Interviewer: What is the target, and where is its binding site?

Designer: It is a bacterial PqqD family protein, possibly a single domain. The site spans a sheet and the helix beside it. All structures and outcomes here are predictions, not measurements.

Interviewer: The target sequence is MNRLESFFTKSEKIAWRLVEEDSVLLNLDTGYYYTLNEVGRFLWESLDGKKKLSAIHKEILDHYDVDPDTAKSDVLELIDNLLKEGLVEIHESPEEGLSSPAAP

The starting binder, a 90-residue minibinder and our first reference, is SPNRYEFVFESDKGYFLLTAFGKSPYRSLMYGLKLISEKEYEKLKKILPEEYAKFVSEEKYEKLVRKVMIFAEELKKELEEYGEEEEEEQ

Predicted starting complex, target first:
Amino acid sequence: MNRLESFFTKSEKIAWRLVEEDSVLLNLDTGYYYTLNEVGRFLWESLDGKKKLSAIHKEILDHYDVDPDTAKSDVLELIDNLLKEGLVEIHESPEEGLSSPAAP
Amino acid sequence: SPNRYEFVFESDKGYFLLTAFGKSPYRSLMYGLKLISEKEYEKLKKILPEEYAKFVSEEKYEKLVRKVMIFAEELKKELEEYGEEEEEEQ
Repeated sequence: MNRLESFFTKSEKIAWRLVEEDSVLLNLDTGYYYTLNEVGRFLWESLDGKKKLSAIHKEILDHYDVDPDTAKSDVLELIDNLLKEGLVEIHESPEEGLSSPAAP
Repeated sequence: SPNRYEFVFESDKGYFLLTAFGKSPYRSLMYGLKLISEKEYEKLKKILPEEYAKFVSEEKYEKLVRKVMIFAEELKKELEEYGEEEEEEQ
């Protein structure tokens, strides 16, 4: 139906770390860098293949004073961009080929 | 409607392509940044719409570049540490 019911993992080809308050990502295959602001960082750090995107959306609403409809649109847009840039992988089940190591 | 906006700019760290992801470049949760050659910069500057460059301030560009350079430098140091074990103990 929609990506809110799907699970997401960070791609293995991505190096990332926190720089000040933002996450900085590097796609090792393309050499492109990306930065995520505070809310984008929260979403990125929450990607563990175990929570649905809808659960992450609810956590964002609990942590930030944001309009729910705007936050939903932003989450869906961000996840689509992360997919298109090859930064994440989508799964339809929490058990489908997951590894849980966040390699900090 | 577009879901990304691309700009090229020059900074004291070199030439860059910046991408603002989203339907509005004013409200982007994610930016892309790539170091490019002067030759690529000149080509892209002629192709990309100039009005997009006004969506992101110079101060914003410089902050993004700085954060990427910090990450790149830290990664370089980590790679050098791996190399030091082979180098020059004699």

Binder Y31 and L33 pair backbones with target T35 and Y33, and binder E74 forms a salt bridge with target R17. Does Y31->K + L33->K + E74->N loosen the hold?

Designer: Yes, the predicted hold is greatly reduced. No reliable pose emerges. Two lysines may disturb the pairing strand, but the replacements can't be separated.

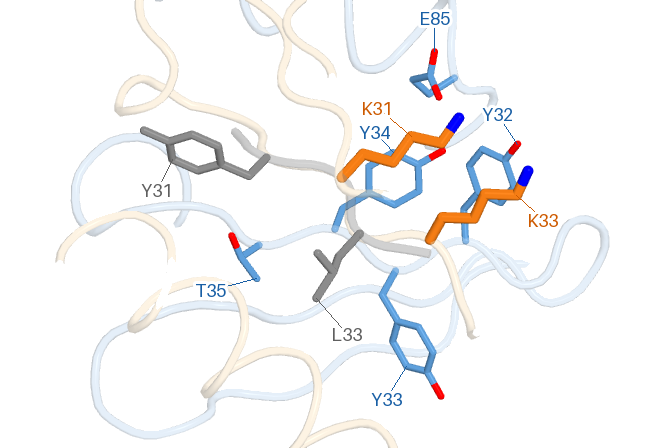
Y31->K and L33->K overlaid on the earlier pose near target Y33 and T35, with old side chains gray, new ones orange and target residues blue. Each close-up shows one of several predicted models, with close polar atoms joined by dashes; the text counts only contacts that most of the models share.

Interviewer: Binder M30 nestles among target Y34, L36, L78, N81 and L82, and binder R66 bridges to target E20. Comment on M30->F + Y31->L + R66->N.

Designer: It disfavours predicted binding. F30 reaches more of the target and L31 keeps the pairing, but the bridge disappears. That loss, or a rigid ring replacing flexible methionine, may be responsible.

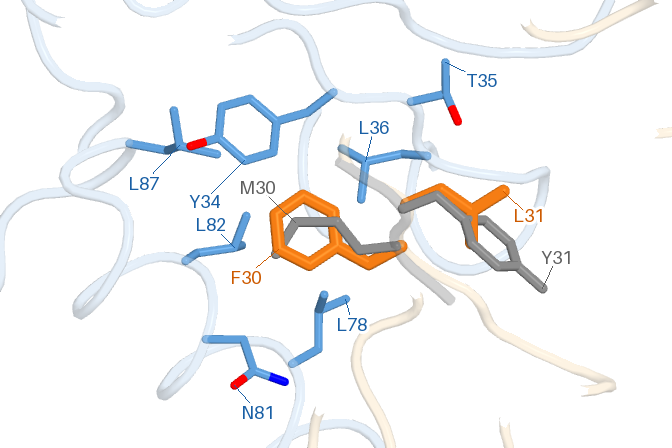
M30->F and Y31->L near target Y34, T35, L36 and L78.

Interviewer: Binder L29 lies against target N37, D74 and L78, while binder L75 grazes target L26. Does L29->K + L33->W + L75->W improve binding?

Designer: No, it's predicted to be roughly neutral. Both tryptophans add packing, and K29 bridges to target D74, but binder R27 loses its own bridge there. Gains and losses may cancel.

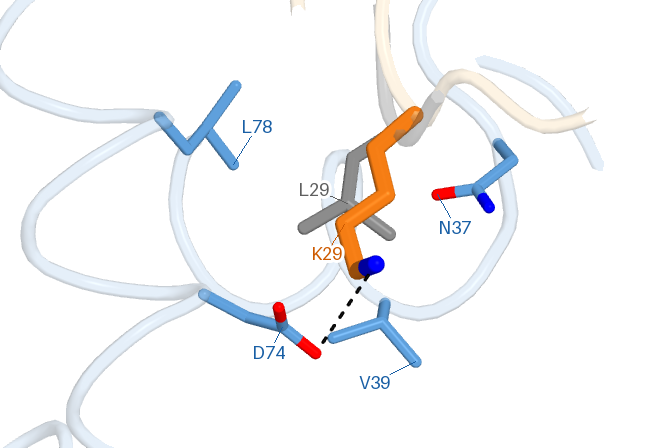
L29->K near target N37, D74 and L78.

Interviewer: Binder L64 rests on target T35, while binder D12 and E89 make no lasting contact. Is D12->E + L64->I + E89->S an upgrade?

Designer: Yes, a predicted upgrade, and it becomes the reference. I64 only brushes target T35, the other two stay clear, and binder T19 gains a hydrogen bond to target Y32. These contacts don't establish a cause.

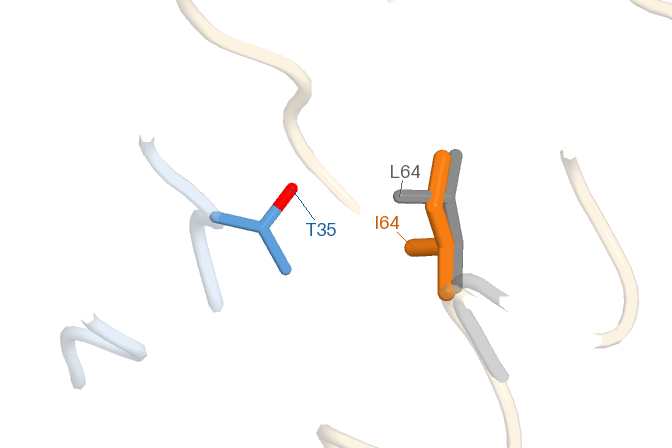
L64->I beside target T35.

Interviewer: Binder K23 has a backbone hydrogen bond to target E77. Binder S28 skims target N37, and binder G32 skims target Y32 to Y34. True or false: K23->E + S28->G + G32->W binds about as well as the reference?

Designer: False; it is predicted to bind far worse. W32 reaches the target helix, but binder 23 and 28 detach and binder R4 loses its bridge to target E85. The bulky ring plausibly displaces its neighbours.

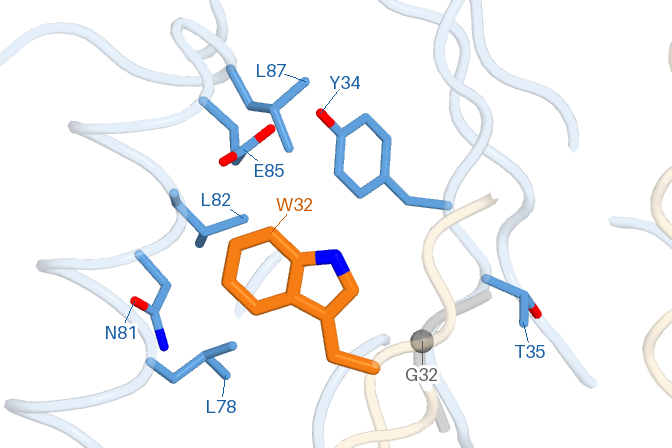
G32->W near target Y34, L78, N81 and L82, with the old binder overlaid on the new pose.

Interviewer: Binder L33 pairs with the target strand, and binder R66 and E78 bridge to target E20 and R17. Does L33->G + R66->Q + E78->D weaken the hold?

Designer: Yes, greatly, in the prediction. The pairing and the bridge to target R17 survive, but Q66 forms no bridge. Glycine's flexibility may also destabilise the strand.

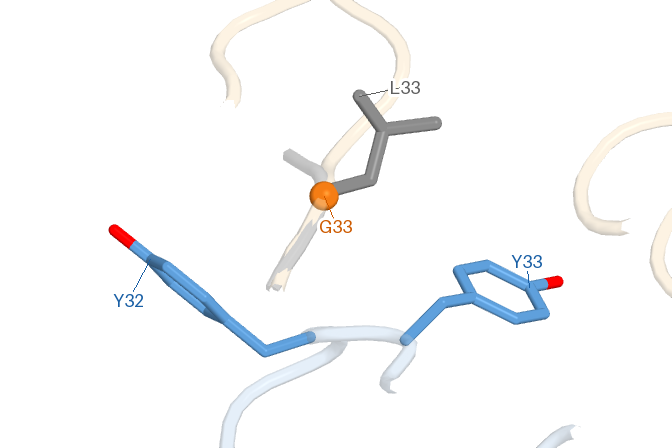
L33->G beside target Y32 and Y33.

Interviewer: Binder T19 hydrogen-bonds to target Y32, while binder L35 and E84 have no steady partner. Does T19->I + L35->P + E84->G favour or disfavour binding?

Designer: Neither, as modelled. I19 and binder L17 now lean on target Y32, and P35 on target Y33. Nonpolar contact may simply compensate for the lost bond.

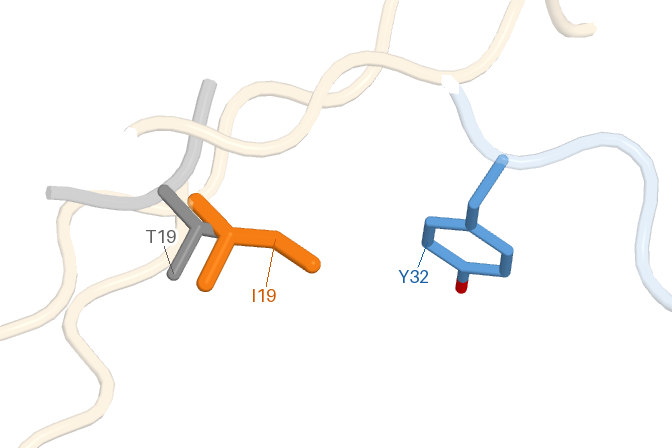
T19->I beside target Y32.

Interviewer: Binder F21 sits against target Y34, N81 and E85, and binder Y31 and L33 make the strand pairing. Does F21->Y + Y31->F + L33->V improve binding?

Designer: No, the prediction is about level. Y21 keeps the packing and adds a hydrogen bond to target E85. The pairing persists, probably because it uses backbone atoms and both new residues suit strands.

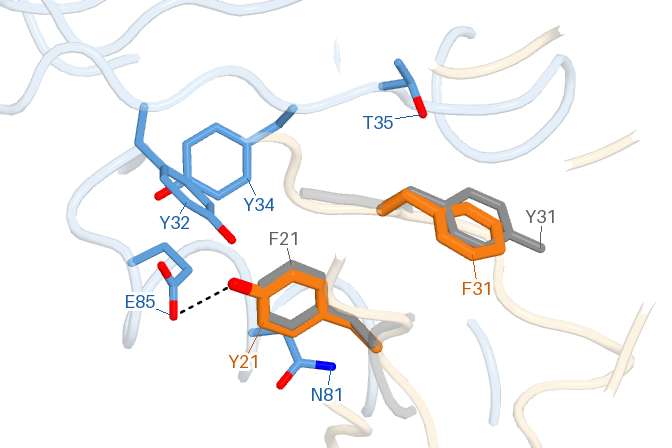
F21->Y and Y31->F near target Y34, T35, N81 and E85.

Interviewer: Binder F71 covers target A15, W16, R17, V24, L26 and Y33. Binder L17 grazes target Y32, and binder R66 bridges to target E20. Is L17->F + R66->T + F71->K an upgrade?

Designer: No, it's a large predicted downgrade. K71 reaches only target V19 and V24, while F17 and T66 make no steady contact. Lysine probably suits this mostly nonpolar patch poorly, though the lost bridge may contribute.

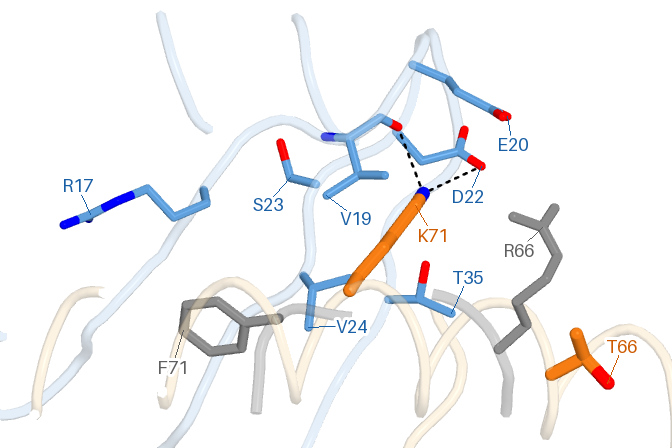
F71->K and R66->T near target R17, V19, E20 and V24.

Interviewer: Binder F21 and M30 both meet target Y34 and N81, and binder K67 bridges to target E21 and D22. True or false: F21->T + M30->Y + K67->N matches the reference?

Designer: False; computed binding is far worse. Y30 keeps methionine's partners, but T21 leaves target Y34 and N67 loses both bridges. Losing a ring and a charge together seems costly.

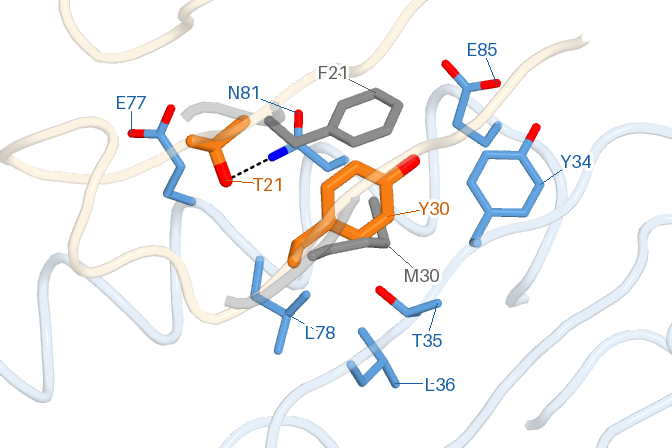
M30->Y and F21->T near target Y34, L36, E77 and N81.

Interviewer: Binder K23 bonds to target E77, binder V68 touches target Y33, and binder S89 has no partner. Does K23->E + V68->I + S89->E reduce the hold?

Designer: Yes, the modelled hold is reduced. I68 additionally reaches target T35. E23 keeps the backbone bond but puts a negative charge beside target E77, so repulsion is a plausible cause.

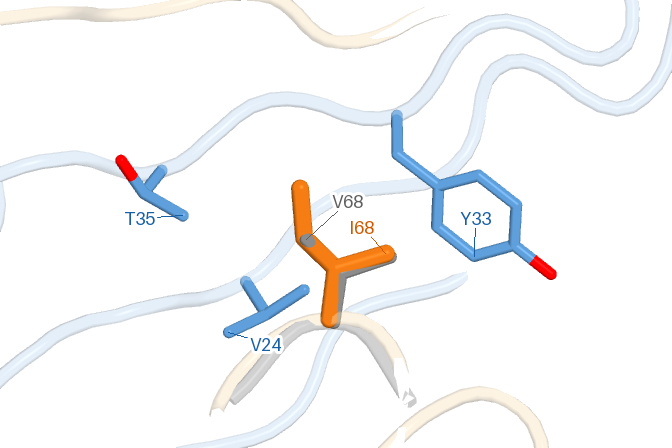
V68->I near target V24, Y33 and T35.

Interviewer: Binder R4 and R66 bridge to target E85 and E20, and binder A72 touches target Y33. Comment on R4->E + R66->E + A72->P.

Designer: It strongly disfavours predicted binding. E4 finds target K84 but sits near the like-charged E85, and E66 loses its partner. P72 keeps its contact, yet proline may distort the binder's helix.

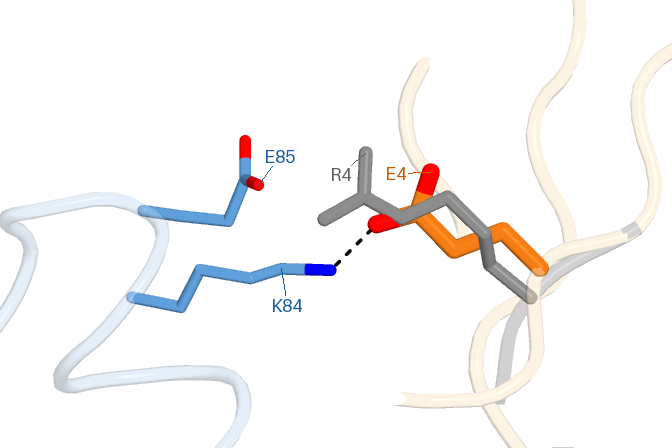
R4->E near target K84 and E85.

Interviewer: Binder L29 and M30 both contact target L78, and binder F71 spreads across the sheet. Does L29->H + M30->W + F71->V improve binding?

Designer: No, predicted binding is much worse. The pose shifts, H29 and W30 both miss target L78, and V71 retains only target R17 and V24. Tryptophan may be too large for its pocket and valine too small for its patch.

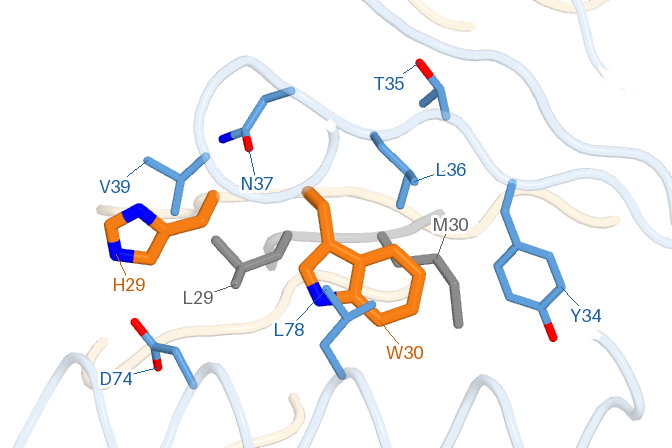
M30->W and L29->H near target Y34, L36, N37 and L78.

Interviewer: Binder T19 hydrogen-bonds to target Y32, while binder S24 and Y61 lack steady contacts. Is T19->I + S24->E + Y61->R an upgrade?

Designer: Yes, it's a predicted upgrade and the new reference. I19 and binder L17 settle on target Y32, and binder K34 bonds to the backbone of target T30. Those contacts also appeared in the neutral design containing T19->I, and E24 and R61 have no steady partners, so the gain is unexplained.

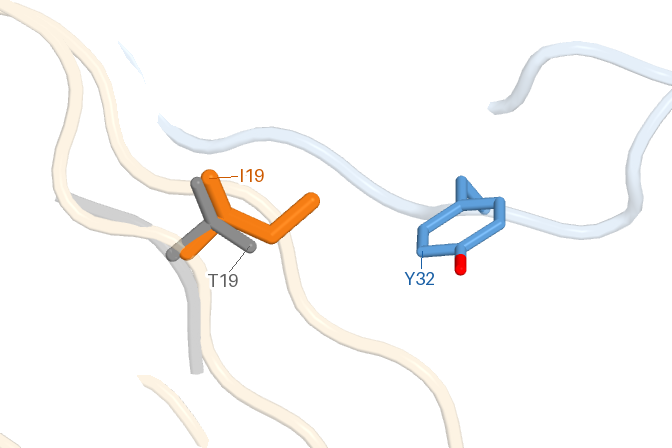
T19->I next to target Y32.

Interviewer: Binder G32 skims target Y33 and Y34, binder I64 skims target T35, and binder I36 has no partner. True or false: G32->A + I36->V + I64->L binds about as well as the reference?

Designer: True, about equally in the prediction. A32 meets target Y34 and L64 meets target T35, while binder I19 slips off target Y32. A methyl group seems to fit where tryptophan was disruptive.

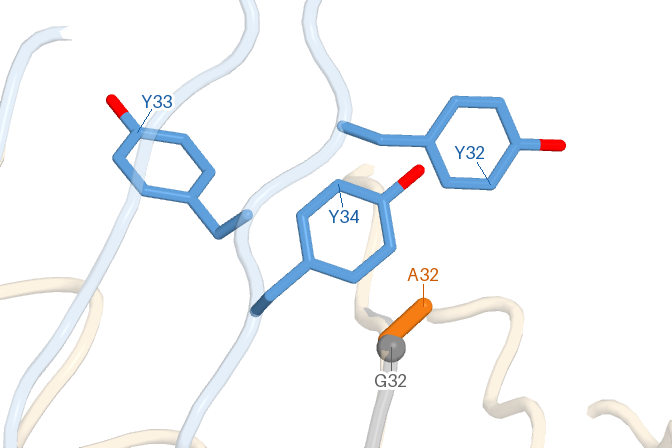
G32->A near target Y32, Y33 and Y34.

Interviewer: Binder R4 bridges to target E85, binder I19 rests on target Y32, and binder E10 has no partner. Does R4->E + E10->K + I19->T loosen the hold?

Designer: No, the predicted hold is about the same. E4 switches to target K84, and T19 regains its hydrogen bond. This suggests that R66->E or A72->P drove the earlier drop involving R4->E.

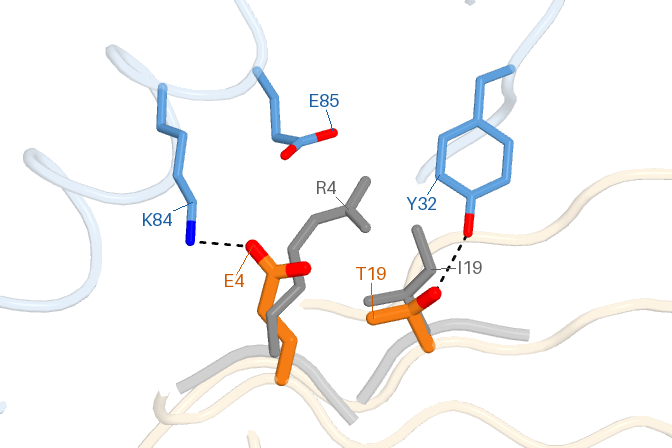
R4->E and I19->T near target Y32, K84 and E85.

Interviewer: Binder N3 brushes target E77 and N81, binder L29 lies on target N37, D74 and L78, and binder E78 bridges to target R17. Does N3->T + L29->H + E78->Y favour or disfavour binding?

Designer: It is predicted to do neither. T3 remains peripheral and Y78 loses the bridge. H29 hydrogen-bonds to target N37 and D74, so this spot apparently accepts polar side chains.

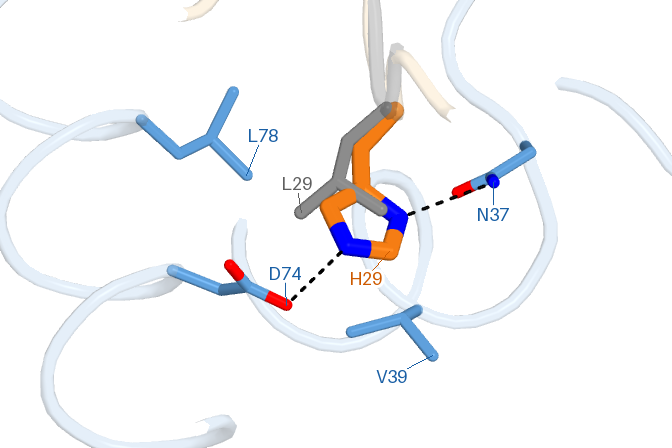
L29->H near target N37, V39 and D74.

Interviewer: Binder F21 contacts target Y34, N81 and E85, binder G22 skims target E77 and N81, and binder K67 bridges to target E21 and D22. Does F21->L + G22->Q + K67->R improve binding?

Designer: No, it makes predicted binding worse. R67 still bridges, now to target E20 and D22, and Q22 touches target E77, but L21 no longer reaches target E85. Losing the ring, or the loop's flexible glycine, could explain it.

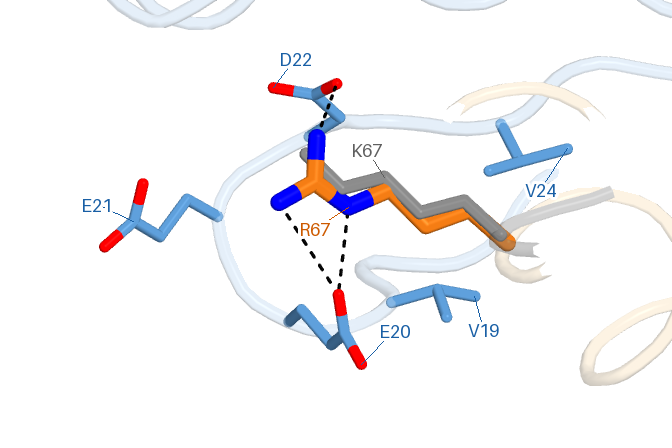
K67->R near target V19, E20, E21 and D22.

Interviewer: Binder R4 and F21 both meet target E85, and binder L33 pairs with target Y33. Is R4->F + F21->W + L33->M an upgrade?

Designer: No, it's a predicted downgrade. W21 and M33 keep their predecessors' partners, but F4 has none, and the backbone bond to target E77 moves from binder K23 to G22. The larger ring may nudge that loop.

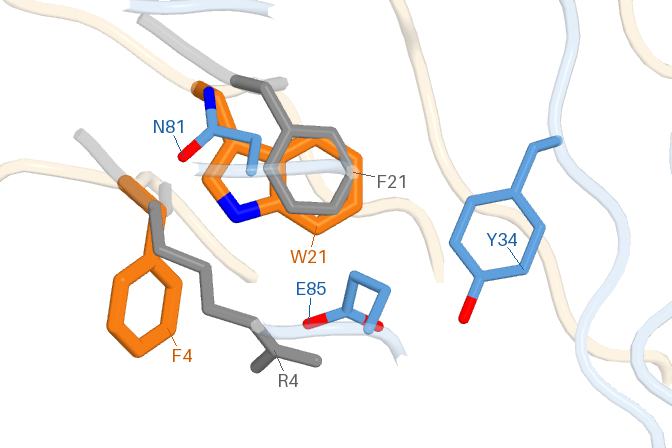
F21->W and R4->F near target Y34, N81 and E85.

Interviewer: Which design is best overall?

Designer: The one carrying D12->E + L64->I + E89->S and T19->I + S24->E + Y61->R. Its modelled interface is confident, and it is predicted to bind far better than the start.

Its sequence is SPNRYEFVFESEKGYFLLIAFGKEPYRSLMYGLKLISEKEYEKLKKILPEEYAKFVSEEKREKIVRKVMIFAEELKKELEEYGEEEEESQ

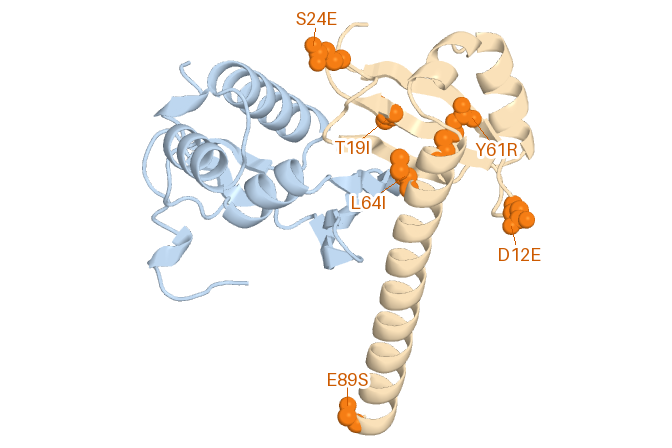
The final complex, with the target pale blue, the binder pale orange and side chains differing from the start as orange spheres.

Interviewer: What does this target want from a binder?

Designer: The predictions favour a binder strand paired with target Y33, T35 and N37 through positions 33, 31 and 29, with a small residue at 32. On one side, they favour methionine at 30 among target Y34, L36, L78 and L82, with phenylalanine or tyrosine at 21. On the other, they favour phenylalanine at 71 over the patch around target V24, L26 and Y33.

They also favour positive charges at binder 66 and 67, facing the target's acidic E20 to D22; every design replacing R66 scores worse. Binder 4, 19, 29 and 78 appear more forgiving.

The predictions argue against aromatic rings at binder 30, tryptophan at 32, glycine or lysine at 33, glutamate at 23 and proline at 72. Since replacements always come in groups, these preferences are inferences, and extra contacts alone don't ensure better predicted binding.